The surface that this nanobody covered on its target, a bacterial acetyltransferase of the GNAT family, spanned helices, strands and neighbouring loops. The helices offered aromatic, aliphatic and polar side chains, while the strands presented several arginines.

Target sequence: MIRFIQAEVKHAQPISELIQALAKKYVCPTCDESFHETLLGSMTSQSIKDYIQSGYQYHIAIDPESNIIAVIGMRDSNHLYHLFVSDDYQGQGIARKLWEMAKSASLRQTRHTHFTVNSAVNAEHVYKNFGFKRIAGVRTREGMVDVPMRLDLSENV

Starting nanobody: EVQLVESGGGLVQPGRSLTLSCAASGFTLGGLGTGWYRQAPGKQRELVAAILGGRTKYADSVKGRFTISRDNAKNSIYLQMNSLRPEDTALYYCARSNDDFPLTEFDYWGQGTQVTVSS

All structures and binding outcomes described here were computed, not measured. Residues are numbered sequentially along each chain, without an antibody scheme.

In the starting model, CDR3 made most of the contacts. Binder Asp99 formed salt bridges with target Arg139 and Arg141 and a hydrogen bond to Asn118. Binder Asp100 paired with target Arg75, hydrogen-bonded to His79 and Asn118, and lay against Tyr81. Binder Phe101 sat among target Phe35, Leu39, Tyr81 and Met144.

## Mutant 1: positions 99 to 101

The CDR3 substitutions p.Asp99Ser/p.Asp100Asn/p.Phe101Tyr were predicted to destabilize the complex severely, leaving the starting design as the running best. The mutant could not be placed reliably on the target. Neutralizing both aspartates probably cost their salt bridges to the target arginines, although the added ring hydroxyl may also have mattered.

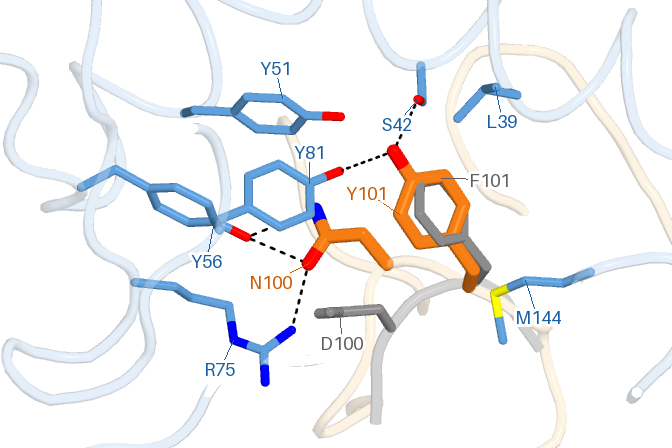
Binder p.Phe101Tyr and p.Asp100Asn, with old side chains gray, new ones orange and target residues, including Leu39, Arg75 and Tyr81, blue. Dashes in these pictures mark polar contacts in a single prediction; the description keeps to bonds found in a majority of the models.

## Mutant 2: three CDR3 acids

With p.Asp99Glu/p.Asp100Gln/p.Glu105His, the prediction was a destabilized complex, and no dependable binding geometry emerged. Binder Glu105 had only grazed target Arg141 and Glu142, so suspicion fell on the longer acid at 99 and the lost charge at 100.

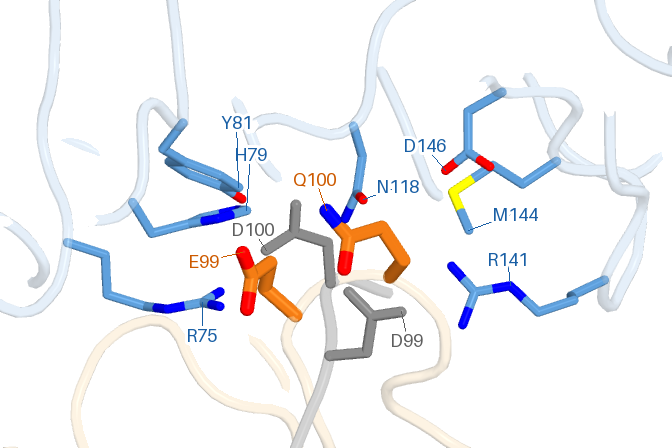
Binder p.Asp100Gln and p.Asp99Glu, superposed on the earlier pose, beside target Arg75, His79, Asn118 and Arg141.

## Mutant 3: positions 53 and 102

The pair p.Gly53Tyr/p.Pro102Ser was predicted to stabilize the complex and became the running best. In CDR2, Gly53 had scarcely reached the target, whereas tyrosine rested against target Ser42 and hydrogen-bonded to Tyr51. Ser102 in CDR3 stayed peripheral, making the new ring the likelier contributor, though it was not tested alone. Binder Arg55 also traded a hydrogen bond to target Thr38 for a salt bridge with Glu142.

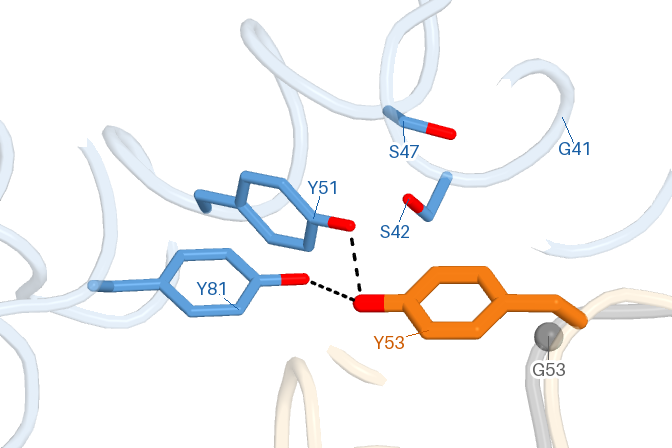
Binder p.Gly53Tyr near target Ser42, Ser47 and Tyr51, with the old binder superposed on the new pose.

## Mutant 4: CDR3 charges

Strong destabilization was predicted for p.Arg96Asn/p.Asp99Asn/p.Asp100Tyr. Binder Arg96 had paired with target Asp76, so this mutant removed three salt-bridging side chains at once. Lost charge complementarity was a plausible cause, but the pose was too uncertain to define new contacts.

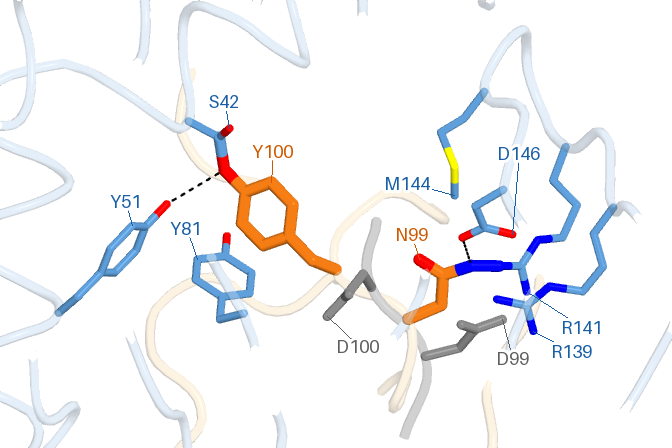
Binder p.Asp100Tyr and p.Asp99Asn with target Tyr81, Arg139 and Arg141.

## Mutant 5: CDR1 and CDR3 together

Combining p.Thr28His/p.Gly30Tyr/p.Asp99Trp/p.Phe101Ser greatly destabilized the modelled complex, and no trustworthy pose resulted. Both CDR1 positions had bordered target Tyr56, but the CDR3 changes looked more costly. Tryptophan lacks the charge that paired with target Arg139 and Arg141, and serine is too small to replace a ring against target Phe35, Leu39 and Met144.

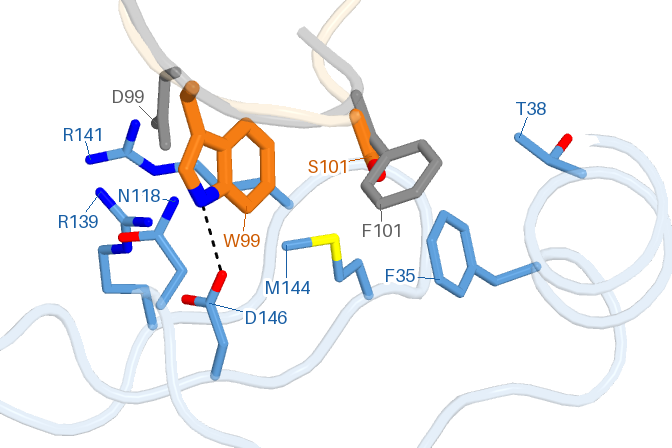
Binder p.Phe101Ser and p.Asp99Trp with target Phe35, Arg139, Arg141 and Met144.

## Mutant 6: valine at 30

On its own, p.Gly30Val in CDR1 was predicted to stabilize the complex, and it was carried forward. Glycine had merely brushed target Tyr56. Valine nestled against target Asp50, Tyr51 and Ser54, and its backbone hydrogen-bonded to Tyr56. Binder framework residue Asn72 gained a hydrogen bond to target Asp50. Better coverage of this helix apparently outweighed two hydrogen bonds lost in CDR3.

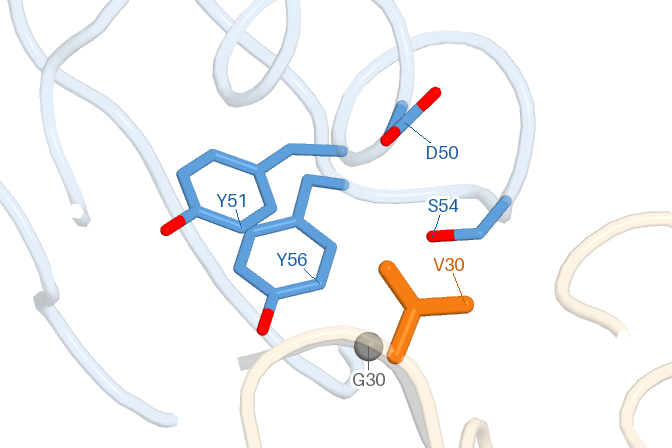
Binder p.Gly30Val with target Asp50, Tyr51, Ser54 and Tyr56.

## Mutant 7: tyrosine at 30

Enlarging the same side chain, p.Val30Tyr, destabilized the predicted complex. Tyrosine kept the contacts with target Asp50, Tyr51 and Tyr56 but lost Ser54, and the backbone of binder Asn98 let go of target Arg75. A compact, branched side chain seemed to fit the helix better than a long aromatic one.

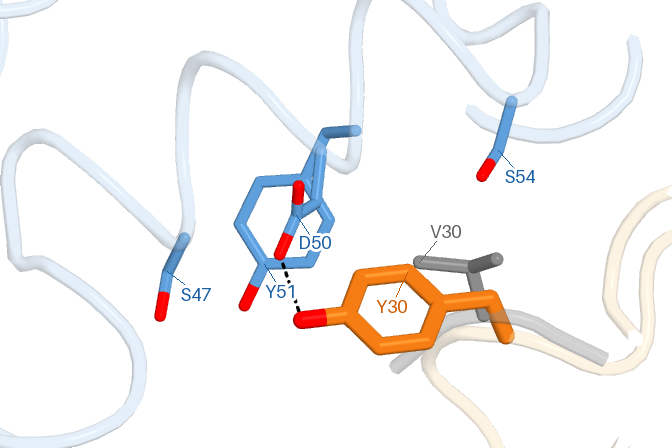
Binder p.Val30Tyr with target Ser47, Asp50, Tyr51 and Ser54.

## Mutant 8: positions 30 and 55

The substitutions p.Val30Ile/p.Arg55Ser were also predicted to destabilize the complex. Isoleucine reproduced valine's contacts, while Ser55 in CDR2 gave up the salt bridge to target Glu142 and found no lasting replacement. That loss was the simpler explanation, although a cost from isoleucine's extra bulk could not be excluded.

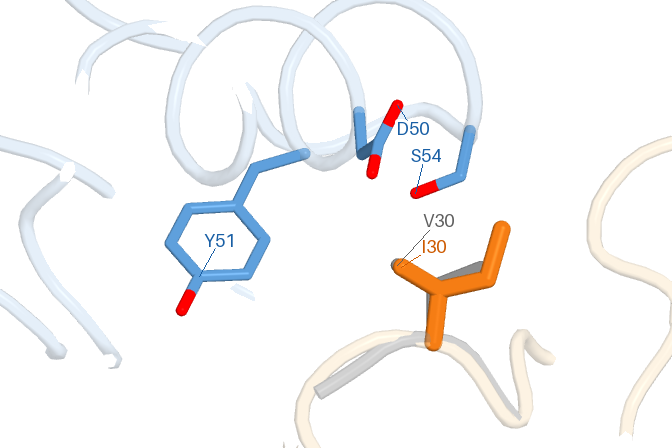
Binder p.Val30Ile beside target Asp50, Tyr51 and Ser54.

## Mutant 9: three CDR1 positions

For p.Phe27Lys/p.Val30Asn/p.Leu32Glu, the computed destabilization was large. Binder Lys27 leaned on target Asp76, but Asn30 lost valine's packing against target Asp50 and Ser54. Binder Glu32 added a salt bridge to target Arg75, where leucine had only packed, yet also brought its charge close to target Asp76. Repulsion and poorer packing may together have overwhelmed the gains.

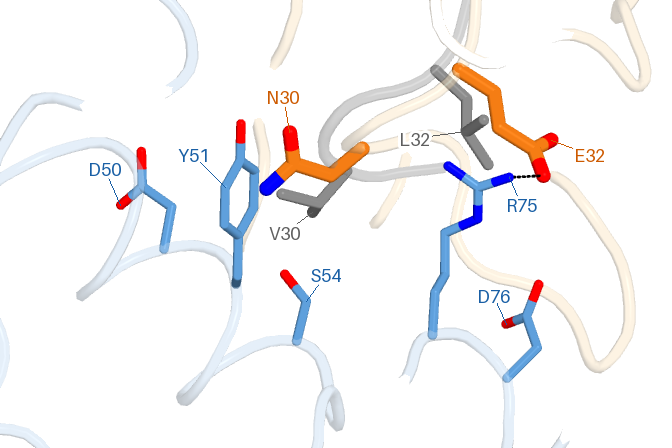
Binder p.Val30Asn and p.Leu32Glu with target Tyr51, Arg75 and Asp76.

## Mutant 10: position 106

Adding a hydroxyl in CDR3, p.Phe106Tyr, left predicted stability essentially unchanged, and the running best kept phenylalanine. Neither ring made a persistent contact with the target, consistent with the neutral result.

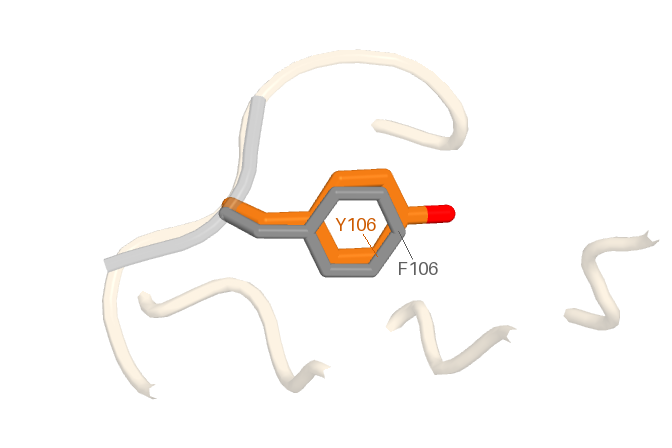
Binder p.Phe106Tyr, with no target residue near enough to be drawn.

## Mutant 11: all three loops

Together, p.Phe27Ser/p.Tyr53Phe/p.Asp100Ser/p.Tyr108Arg were predicted to stabilize the complex, and all four entered the running best. Binder Ser27 hydrogen-bonded to target Asp76, which phenylalanine had hardly touched. Binder Phe53 still packed against target Ser42 and Tyr51 without tyrosine's hydrogen bonds, and position 108 remained off the interface.

Binder Ser100 replaced the aspartate's whole network with a hydrogen bond to target Arg75. Meanwhile, binder residues 102 to 104 gained hydrogen bonds to target Glu142, and binder Arg55 and Arg96 lost their salt bridges. These mixed changes did not clearly explain the gain or single out any substitution.

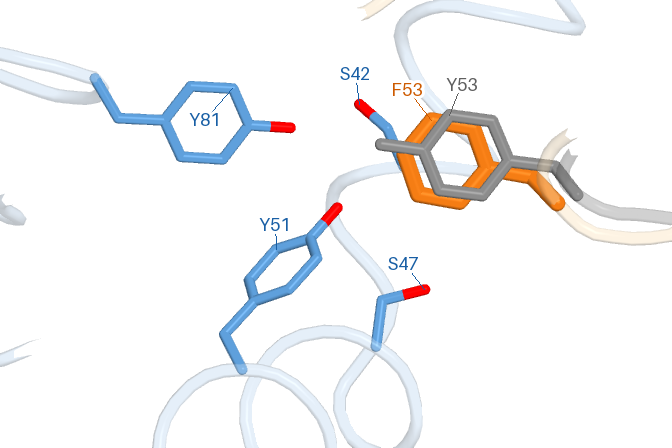
Binder p.Tyr53Phe with target Ser42, Ser47, Tyr51 and Tyr81.

## Mutant 12: positions 98 and 99

In CDR3, p.Asn98Trp/p.Asp99Glu was predicted to be destabilizing. Trp98 lost the backbone hydrogen bond to target Arg75 and made only glancing contacts. Glu99 preserved the salt bridges to target Arg139 and Arg141 but not the hydrogen bond to Asn118. Side-chain length may therefore matter alongside charge, though the tryptophan could equally have been responsible.

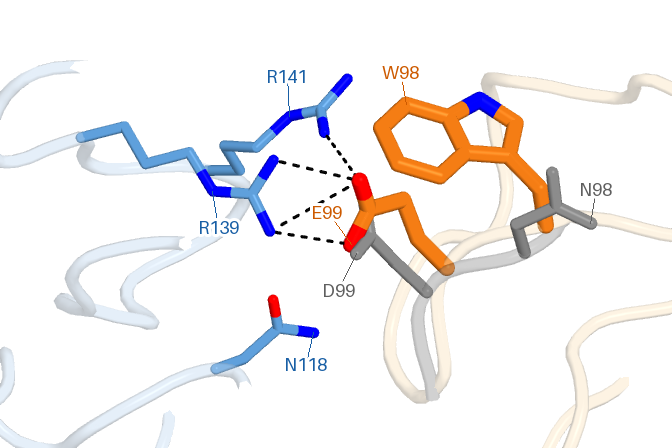
Binder p.Asp99Glu and p.Asn98Trp with target Asn118, Arg139 and Arg141.

## Mutant 13: positions 98, 100 and 102

Introducing p.Asn98Asp/p.Ser100Asp/p.Ser102Ala stabilized the computed complex, giving a new running best. Back at 100, aspartate recovered its salt bridge to target Arg75, hydrogen bonds to His79 and Asn118, and packing against His79 and Tyr81. Binder Asp98 and Ala102 lost their predecessors' hydrogen bonds and hardly engaged the target, so the restored network was the likeliest contributor. Binder Arg55 also regained target Glu142 as Leu103 and Thr104 of CDR3 released it.

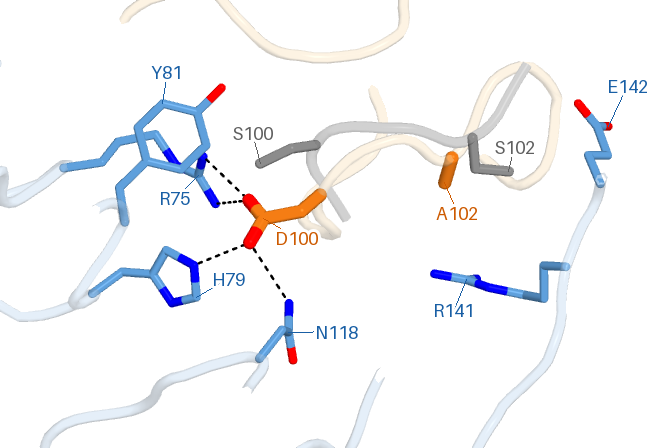
Binder p.Ser100Asp and p.Ser102Ala with target Arg75, His79, Asn118 and Glu142.

## Mutant 14: position 31 and CDR3

A steep loss of stability was predicted for p.Gly31Asp/p.Asp98Leu/p.Asp99Thr/p.Phe101Trp. Binder Asp31 made new bonds to target Tyr56 and Arg75, but neighbouring Val30 in CDR1 lost most of its contacts. In CDR3, Leu98 found no steady partner, Trp101 retained phenylalanine's packing, and Thr99 forfeited the salt bridges to target Arg139 and Arg141. The losses at 30 and 99 probably dominated.

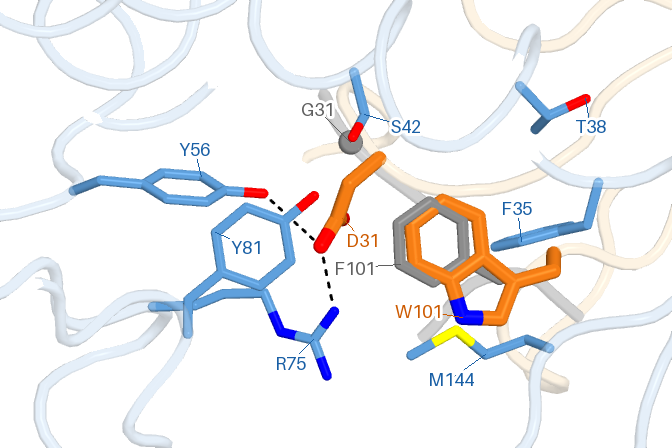
Binder p.Phe101Trp and p.Gly31Asp with target Phe35, Tyr56, Arg75 and Met144.

## Mutant 15: positions 31 and 53

The pair p.Gly31Glu/p.Phe53His was predicted to destabilize the complex markedly. Unlike glycine, binder Glu31 hydrogen-bonded to target Tyr51 and Tyr81. However, binder His53 no longer packed against target Tyr51, and binder Val30, Asp99 and Asp100 each shed a contact. A side chain at 31 may have crowded the surrounding interface, though histidine's share could not be separated.

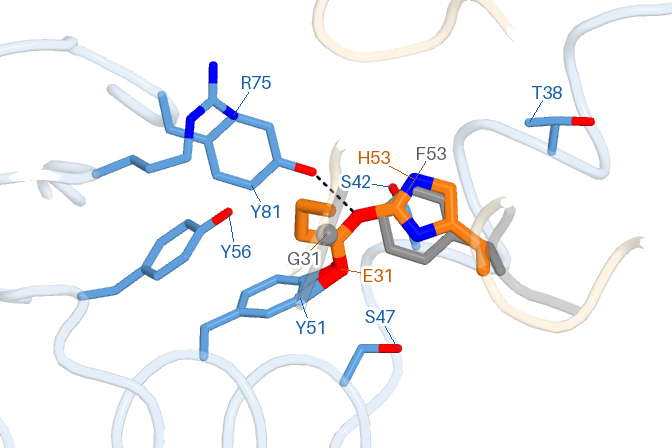
Binder p.Gly31Glu and p.Phe53His with target Ser42, Tyr51, Tyr56 and Tyr81.

## Mutant 16: positions 30 and 105

Two changes to glycine, p.Val30Gly/p.Glu105Gly, sharply destabilized the modelled complex. Binder Gly30 kept its backbone bond to target Tyr56 but lost the helix packing, while Gly105 gave up a salt bridge that glutamate had by then formed with target Arg141. A hydrogen bond gained between binder Thr28 and target Ser54 apparently did not compensate.

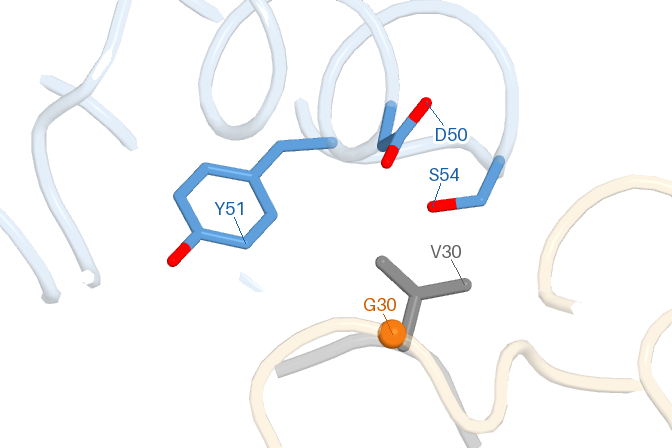
Binder p.Val30Gly beside target Asp50, Tyr51 and Ser54.

## The overall best

Mutant 13 ranked highest, with a complex predicted to be far more stable than the starting one. Relative to the start, it carried p.Phe27Ser/p.Gly30Val/p.Gly53Phe/p.Asn98Asp/p.Pro102Ala/p.Tyr108Arg.

Final nanobody: EVQLVESGGGLVQPGRSLTLSCAASGSTLVGLGTGWYRQAPGKQRELVAAILFGRTKYADSVKGRFTISRDNAKNSIYLQMNSLRPEDTALYYCARSDDDFALTEFDRWGQGTQVTVSS

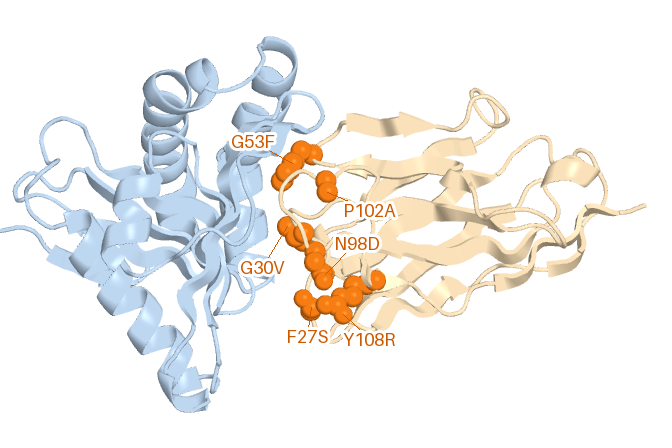
The whole final complex, with the target pale blue, the binder pale orange and side chains that differ from the start as orange spheres.

## What this target wants

The predictions favored an acidic CDR3 facing the target's arginines: binder Asp99 against Arg139 and Arg141, binder Asp100 against Arg75, and binder Glu105 beside Arg141. Next to these acids, an aromatic ring at 101 covered target Phe35, Leu39 and Met144. They also favored hydrophobic packing around target Tyr51, from a compact valine at 30 and a phenylalanine or tyrosine at 53. Binder Ser27 and Arg55 added polar contacts with target Asp76 and Glu142, respectively. Only the benefit of Val30 was isolated by a single substitution.

The predictions disfavored glycine or tyrosine at 30 and every combination that replaced Asp99, even with glutamate. Losing Asp100 was tolerated once, with serine, but the best design had it back. Acids at binder positions 31 and 32 appeared only in mutants predicted to be much less stable, suggesting that a new bond is best avoided when it disturbs established packing or brings like charges together.